Q: What is the target, and where is its site?

A: It is the small ribosomal subunit protein uS15 from Herminiimonas arsenicoxydans. The site spans several helices and neighbouring loops, including the C-terminal tail.

Q: The binder is an antibody Fv, with heavy (HC) and light (LC) chains.

Target: MSLEKTSKAAIVADNARGANDTGSPEVQVALLTARINDLNGHFKAHSKDHHSRRGLIMMVNRRKSLLSYLKNKDATRYRDLIAKLGLRK

Starting design: VH: QVQLVQSGGGLVKPGGSLRLSCAASGFSLEFTGMSWIRQAPGKGLEWVSDIDDDGSDIEYADFVKGRLTISRDNVKNSMYLHMNSLRVEDTAVYYCARIGGNFKVWGQGTLVTVSA VL: EIVMTQSPGTLSLSPGETATLSCRASQMVSSGGLAWYQQRRGQAPRLLIYGAKYRHTDTPDRFRGSGSGTDFILTISRLEPEDFAVYYCQYTTIDTITFGQGTKLEIK

This is the structural model for those sequences.
């Protein structure tokens, strides 16, 4: 199940750092997290779908890269984001 | 249907050992962190341990003191709590739970009773 | 070490009333790490509120979270019979997860 337009907009609004923020690390990580959780829930119907698994791996790695970037740029923003999204691991 | 199904548990004497199991259904553990939380009879929730998606980052509560060990087997889509040197105060219902995102999925709980 | 203290320990109310549950942190915390859980008798806990104020999927809109800093509130409007349960707040750091001791919401 893919993200619906209204769900995406809510996630952007909840994680934006200011008006019109659609691209900050906080927004990108939140959107990736929602997509990862959504697609991971779809594996029941497609348990041997290697393309879906590879796509999930790529999203997890992209999220890790964004979190690493944010951690090096601004440790306070990083700690707040991982706490908010429950990503301590 | 996304769920965590737990097994293991039971009655054991002080100093004994048990292994608790937590199997994921409807999603793959390889993309998420996992946690153990316990609840003594009539008491509140107490965090035990966390493990990240590939097992490289593990944390324990201070009370564990090396007696409990978390592990995961992503091939079997399962997580474990290896319990050793058990004490009466370890008597509790043990829950596994998924860490990550806006979702926390909980297992049904497994009772561990440590009694002479 | 951050301690989460919930009050009251027990709250006795009737269906249709509004419950106000408090969770206080021993020091300033980020609202992003604050969550609320419901545990009905004989069941596992379930997530209600994350980030202090955001409702989890399937959480009824009568559940509202608020607060920041050290003081956090869960408000439950128009209490239904299934809402009489134990409620826990939780704070998550990089290193640890800490639960409050719980508030039991019981039928008057």
């Amino acid at each position: 199940m893919s993200l619906e337009k209204t769900s995406k907009a809510a996630i952007v609004a909840d994680n934006a750092r200011g008006a019109n923020d659609t691209g900050s690390p906080e927004v990108q990580v939140a959107l990736l997290t929602a997509r990862i959780n959504d697609l991971n829930g779809h594996f029941k119907a497609h348990s041997k779908d290697h393309h879906s698994r590879r796509g999930l791996i790529m999203m997890v790695n992209r999220r890790k890269s964004l979190l690493s970037y944010l951690k090096n740029k601004d440790a306070t923003r990083y700690r707040d984001l991982i706490a908010k999204l429950g990503l301590r691991k | 249907q996304v769920q965590l199904v737990q097994s293991g548990g039971g009655l054991v004497k002080p100093g004994g050992s048990l292994r608790l199991s937590c199997a994921a259904s409807g999603f793959s553990l390889e993309f998420t962190g996992m946690s153990w939380i316990r609840q003594a009879p009539g008491k509140g929730l107490e965090w035990v341990s966390d493990i990240d998606d590939d097992g490289s980052d593990i944390e324990y509560a201070d009370f564990v003191k090396g007696r409990l060990t978390i592990s995961r087997d992503n091939v079997k889509n399962s997580m474990y709590l290896h319990m050793n040197s058990l004490r009466v105060e370890d008597t509790a219902v043990y829950y596994c739970a998924r860490i990550g995102g806006n979702f926390k999925v909980w297992g049904q709980g497994t009772l561990v009773t440590v009694s002479a | 070490e951050i301690v989460m203290t919930q009050s009251p320990g027990t709250l006795s109310l009737s269906p249709g009333e509004t419950a106000t549950l408090s969770c206080r942190a021993s020091q300033m915390v980020s609202s992003g790490g604050l969550a609320w859980y419901q545990q009905r008798r004989g069941q596992a806990p379930r997530l209600l509120i994350y980030g202090a104020k955001y409702r989890h999927t399937d959480t009824p809109d009568r559940f509202r979270g608020s607060g920041s800093g050290t003081d956090f509130i869960l408000t439950i409007s128009r209490l239904e019979p299934e809402d009489f349960a134990v409620y826990y707040c939780q704070y998550t750091t990089i290193d640890t997860i800490t639960f409050g001791q719980g508030t039991k919401l019981e039928i008057k």

How should I read the steps?

A: Each is compared with the incumbent, the best design so far. All structures and shifts in binding are predictions, not measurements. Numbering is sequential along each chain, and residues without HC or LC are the target's.

Q: What does HC Ile99Tyr do, in CDR-H3?

A: The isoleucine only grazes Gly86. Predicted affinity falls, and no reliable pose emerges. The ring may be too bulky here.

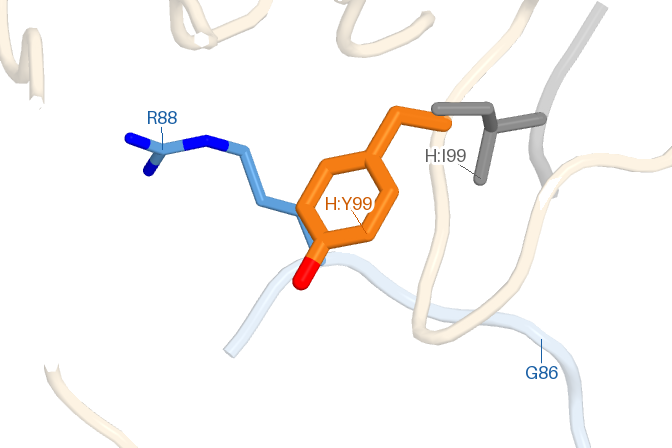
HC Ile99Tyr near Gly86 and Arg88, with the old side chain gray, the new one orange and target residues blue. These views use one predicted model apiece and draw its polar contacts as dashes; a bond that most other predictions lack is treated as absent in the text.

Q: And HC Ser28Phe, in CDR-H1?

A: The serine lies against Phe43 and has a backbone hydrogen bond with Asn40. The change comes out ahead in the prediction and is kept. Phenylalanine preserves both contacts and reaches Ser47, probably burying more surface.

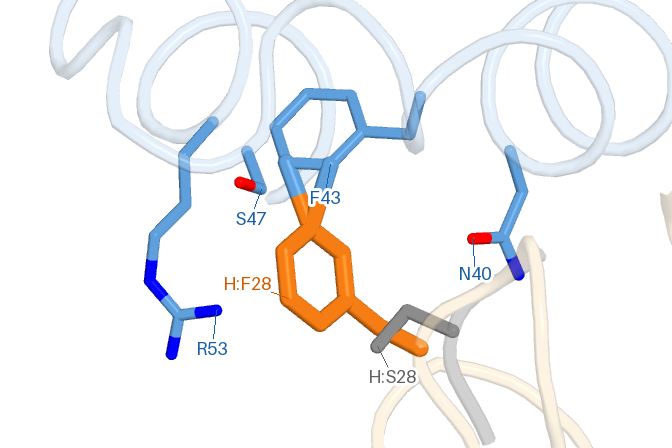
HC Ser28Phe with Asn40, Phe43, Ser47 and Arg53.

Q: What about LC Ile94Gln, in CDR-L3?

A: The isoleucine rests on Arg79 and Ile82, with a backbone hydrogen bond to Arg88. Predicted affinity holds level, so the incumbent stays. Glutamine merely brushes these and Tyr78, suggesting the old contacts contribute little.

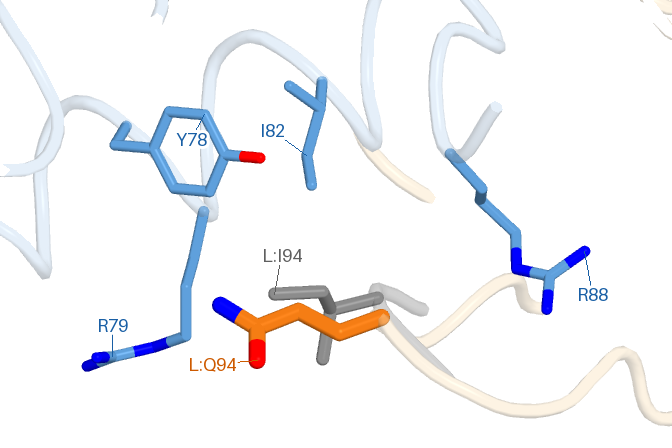
LC Ile94Gln with Tyr78, Arg79, Ile82 and Arg88.

Q: How does HC Phe31Met fare, in CDR-H1?

A: The ring sits against Arg53, Leu56, Ile57 and Val60. Methionine comes out far behind in the prediction, without a dependable pose. This largely hydrophobic patch seems to need a broad, rigid side chain.

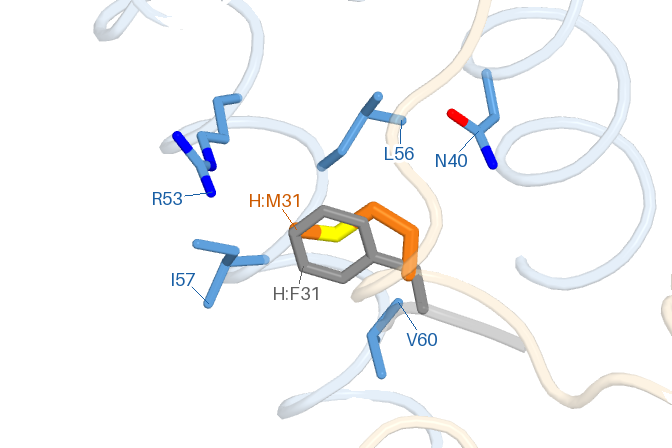
HC Phe31Met with Arg53, Leu56, Ile57 and Val60.

Q: And HC Phe31Asp?

A: It replaces the same ring on the same patch. Predicted affinity falls steeply, again with no trustworthy pose. Aspartate presumably loses the packing and puts charge against nonpolar residues.

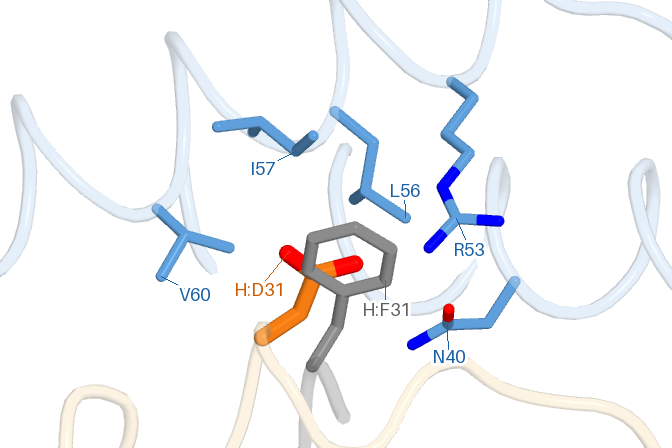
HC Phe31Asp with Arg53, Leu56, Ile57 and Val60.

Q: What happens with HC Asp52Ala, in CDR-H2?

A: The aspartate leans on Lys89. The prediction is about even, and the incumbent stands. Alanine still touches Lys89, as HC Asp50 now does, so this charge looks dispensable.

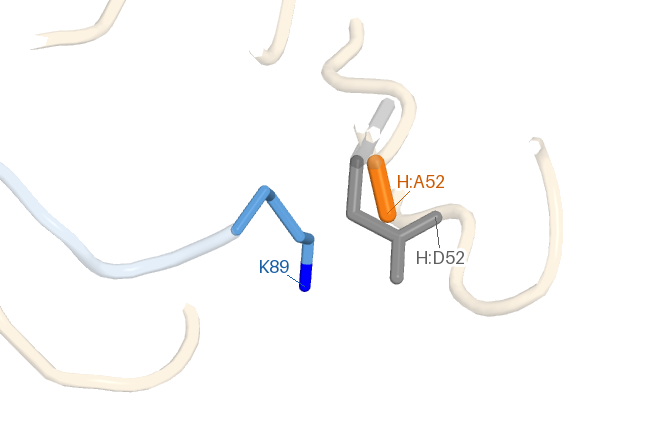
HC Asp52Ala beside Lys89.

Q: Suppose HC Phe27Thr comes with HC Gly100Asn?

A: The CDR-H1 phenylalanine contacts Asn40, and the CDR-H3 glycine hydrogen-bonds to Gly86, backbone to backbone. The pair lands far behind in the prediction and cannot be placed reliably. Lost packing or a crowded backbone could each be responsible.

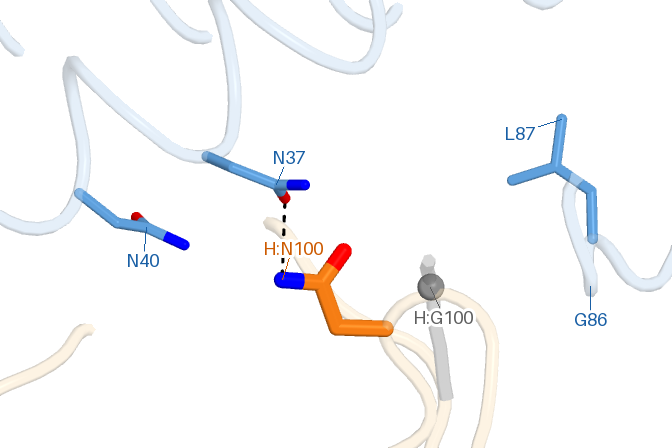
HC Gly100Asn with Asn37, Asn40, Gly86 and Leu87.

Q: What of LC Gly32Asp, in CDR-L1?

A: The glycine skims Ala83 and Lys84. Predicted affinity is essentially unchanged, so glycine stays. Aspartate meets Asp80 and Lys84, with a backbone hydrogen bond to the latter, and HC Ile99 reaches Leu87. Repulsion from Asp80 may cancel those gains.

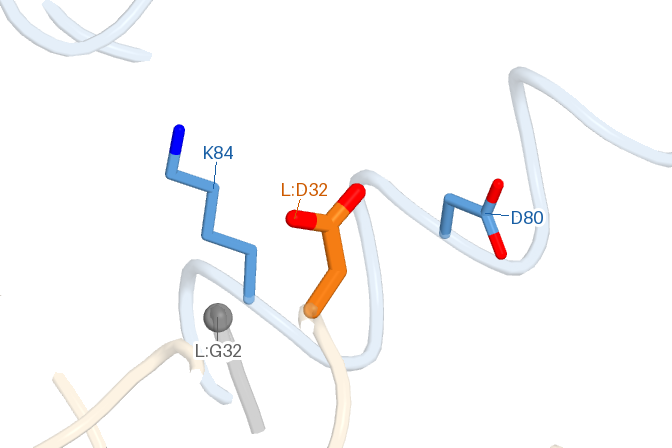
LC Gly32Asp with Asp80 and Lys84.

Q: And HC Glu30Asp, in CDR-H1?

A: The glutamate forms a salt bridge with Arg53. Predicted affinity falls, and the pose becomes uncertain. Aspartate keeps the charge but is a carbon shorter, so reach probably matters.

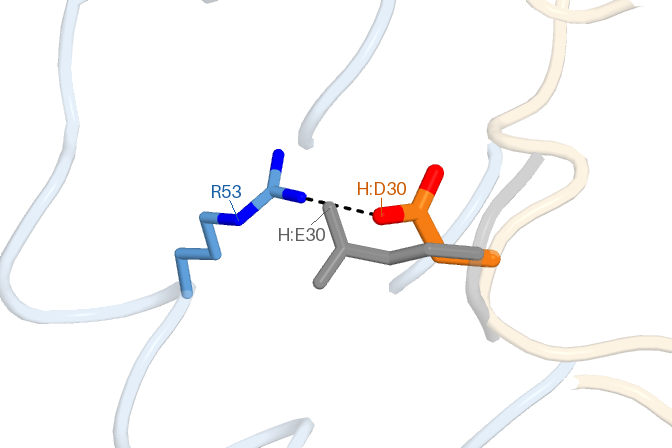
HC Glu30Asp beside Arg53.

Q: How about HC Asp52Asn with LC Gly32Ala?

A: The aspartate touches Lys89, while the glycine is at the edge of Ala83 and Lys84. Predicted affinity rises, and both changes are adopted. Asparagine only brushes Lys89, and LC Ile94 leaves Ile82. Alanine rests on Asp80 and bonds backbone to backbone with Lys84. Contact without repulsion may help, but neither change can be credited alone.

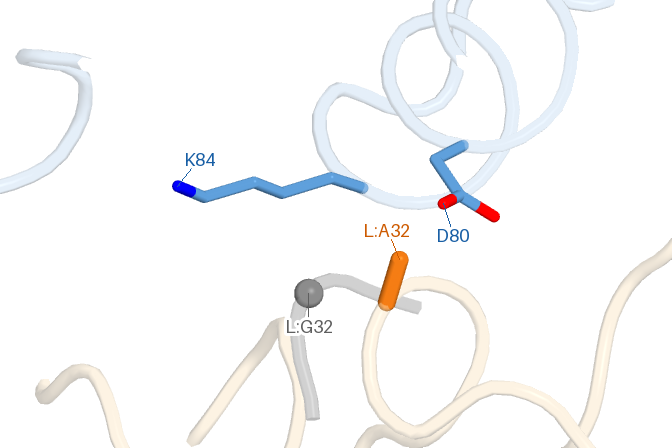
LC Gly32Ala with Asp80 and Lys84.

Q: What does HC Thr32His do, in CDR-H1?

A: The threonine has no lasting contact with the target. Histidine comes out ahead in the prediction and joins the incumbent. It hydrogen-bonds to Asn40, likely thanks to its longer reach. HC Phe28 also gains contact with Arg53, and HC Glu59 with Lys89.

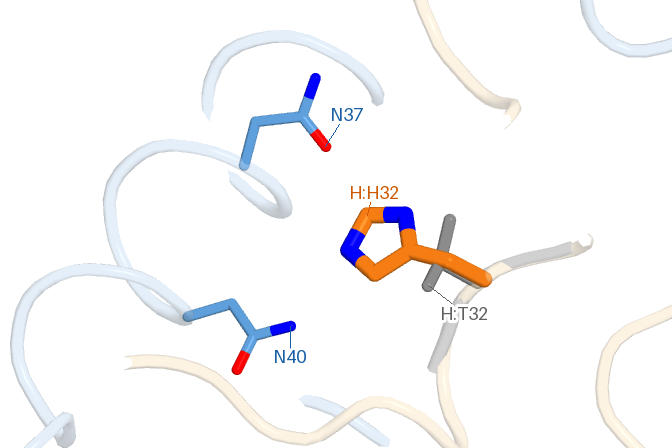
HC Thr32His with Asn37 and Asn40.

Q: And LC Ile94Leu?

A: In this incumbent the isoleucine lies against Ile82. Predicted affinity hardly moves, and isoleucine remains. Leucine touches both Arg79 and Ile82, but as with glutamine, the position appears tolerant.

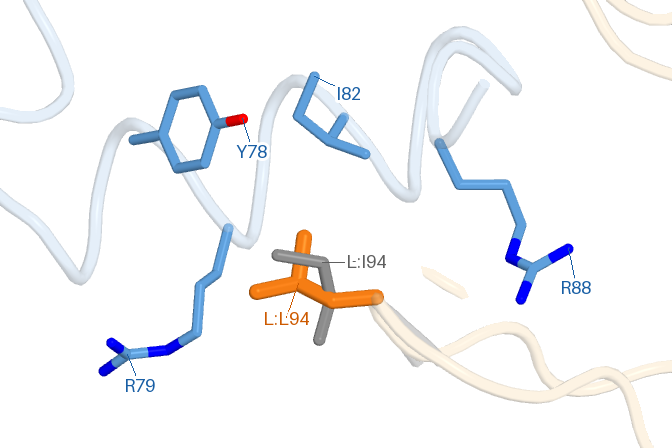
LC Ile94Leu with Tyr78, Arg79, Ile82 and Arg88.

Q: What about LC Thr92Asp, in CDR-L3?

A: The threonine contacts Ala83. The prediction is a draw, leaving the incumbent in place. Aspartate keeps that contact and adds a salt bridge to Arg88; the contacts do not explain why this brings no gain.

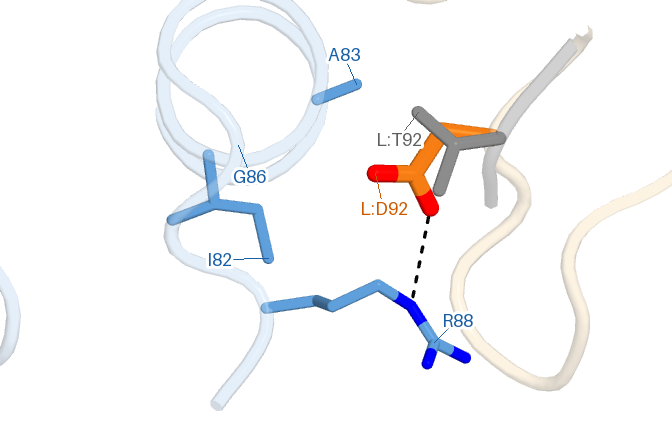
LC Thr92Asp with Ala83 and Arg88.

Q: Suppose LC Tyr50Leu comes with LC Thr93Asn?

A: The framework tyrosine lies against Lys84, and the CDR-L3 threonine grazes Arg88. Together they come out far behind in the prediction. Asparagine gains a backbone hydrogen bond with Arg88, but leucine scarcely reaches Lys84, and HC Asn102 loses its bonds to the backbone of Lys84 and Leu85. The ring may support that arrangement, though the changes cannot be separated.

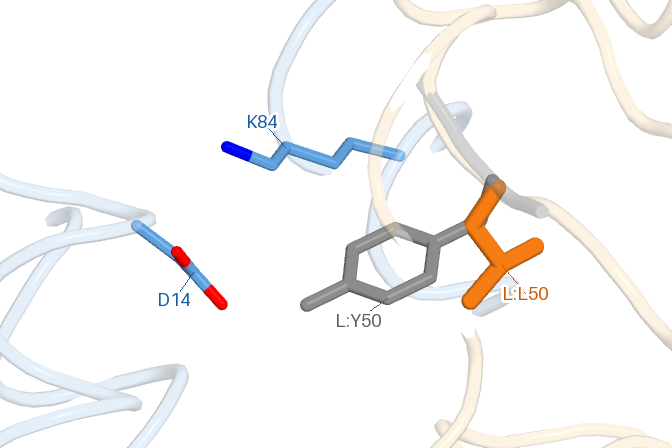
LC Tyr50Leu with Asp14 and Lys84.

Q: And HC Asp50Gln with HC Gly101Thr?

A: The CDR-H2 aspartate forms a salt bridge with Arg88 and touches Lys89; the CDR-H3 glycine bonds backbone to backbone with Leu85. Predicted affinity falls sharply, with no convincing pose. The lost charge, the added bulk or both may be the cause.

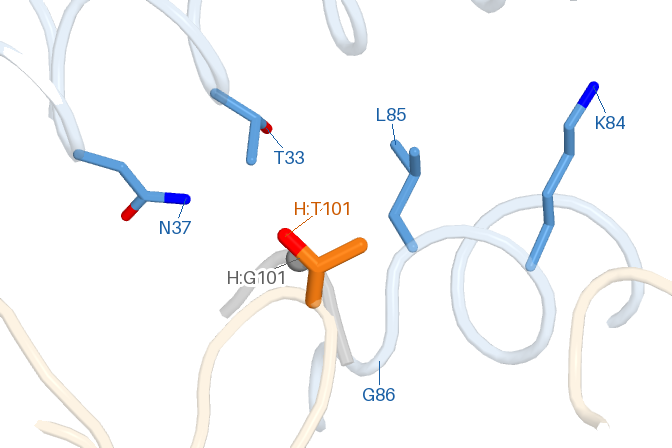
HC Gly101Thr with Lys84, Leu85 and Gly86.

Q: What about HC Gly101Arg alone?

A: It replaces that same glycine bonded to Leu85. The design comes out far behind in the prediction, its placement unresolved. So close an approach between backbones probably leaves little room for a side chain.

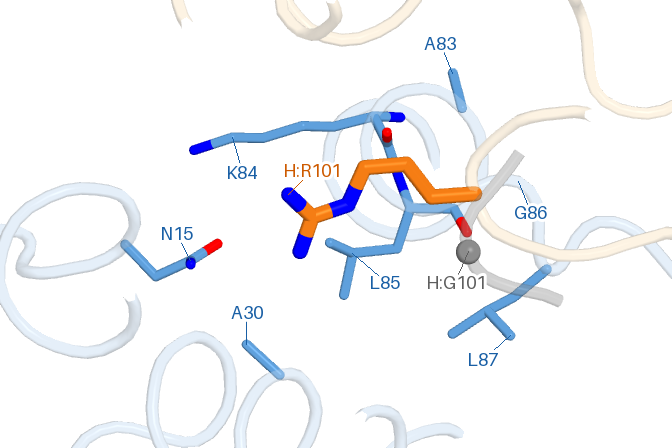
HC Gly101Arg laid onto the incumbent's pose, with Lys84, Leu85 and Gly86.

Q: How does HC Ile99Gly fare?

A: The isoleucine now rests on Lys89. Predicted affinity rises, and the change is kept. Glycine just skims Gly86, and HC Asp50, HC Asn52 and HC Glu59 stop packing against Lys89. However, HC Asn52 meets Arg88, and HC Asp57 gains a salt bridge and a backbone hydrogen bond with that arginine. Removing bulk may let the tail settle differently, which also fits the result with tyrosine.

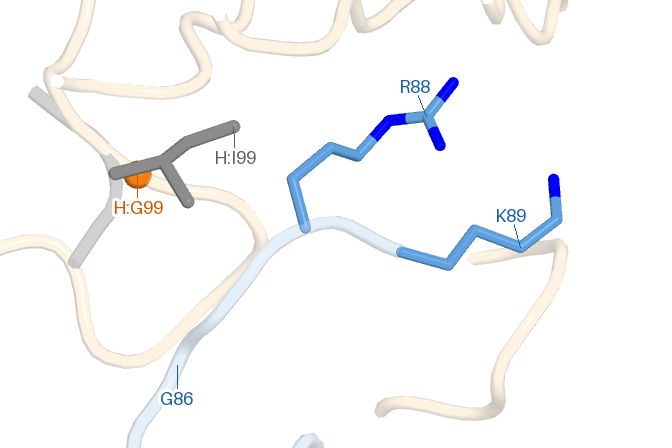
HC Ile99Gly with Gly86, Arg88 and Lys89.

Q: Which design is best overall?

A: The one carrying HC Ser28Phe, HC Thr32His, HC Asp52Asn, HC Ile99Gly and LC Gly32Ala. It comes out far ahead of the start in the prediction, with a confidently modelled interface.

Its sequence: VH: QVQLVQSGGGLVKPGGSLRLSCAASGFFLEFHGMSWIRQAPGKGLEWVSDINDDGSDIEYADFVKGRLTISRDNVKNSMYLHMNSLRVEDTAVYYCARGGGNFKVWGQGTLVTVSA VL: EIVMTQSPGTLSLSPGETATLSCRASQMVSSAGLAWYQQRRGQAPRLLIYGAKYRHTDTPDRFRGSGSGTDFILTISRLEPEDFAVYYCQYTTIDTITFGQGTKLEIK

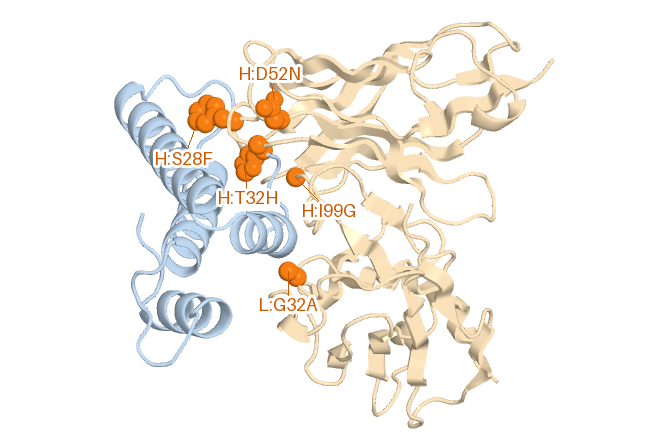
The final complex, with the target pale blue, the binder pale orange and side chains that differ from the start as orange spheres.

Q: What does this target want from a binder?

A: The predictions favor aromatic rings in CDR-H1: HC Phe31 over Leu56, Ile57 and Val60, and HC Phe28 beside Phe43. Next to them, they favor HC His32 bonding to Asn40 and the full length of HC Glu30 for Arg53.

At the tail, they favor a slim CDR-H3, with glycine at HC positions 99 and 101, and perhaps 100. Acidic HC Asp50, HC Asp57 and HC Glu59 meet Arg88 and Lys89, while HC Asp53 pairs with Lys64, though none is tested alone. Near Asp80 and Lys84, the best design has small, neutral LC Ala32 and aromatic LC Tyr50, both supported only by paired changes.

The predictions argue against removing the HC Phe31 ring, shortening HC Glu30 or adding bulk in that stretch of CDR-H3. Extra acidic residues at LC positions 32 and 92 bring no predicted gain, nor do the replacements tried at LC position 94.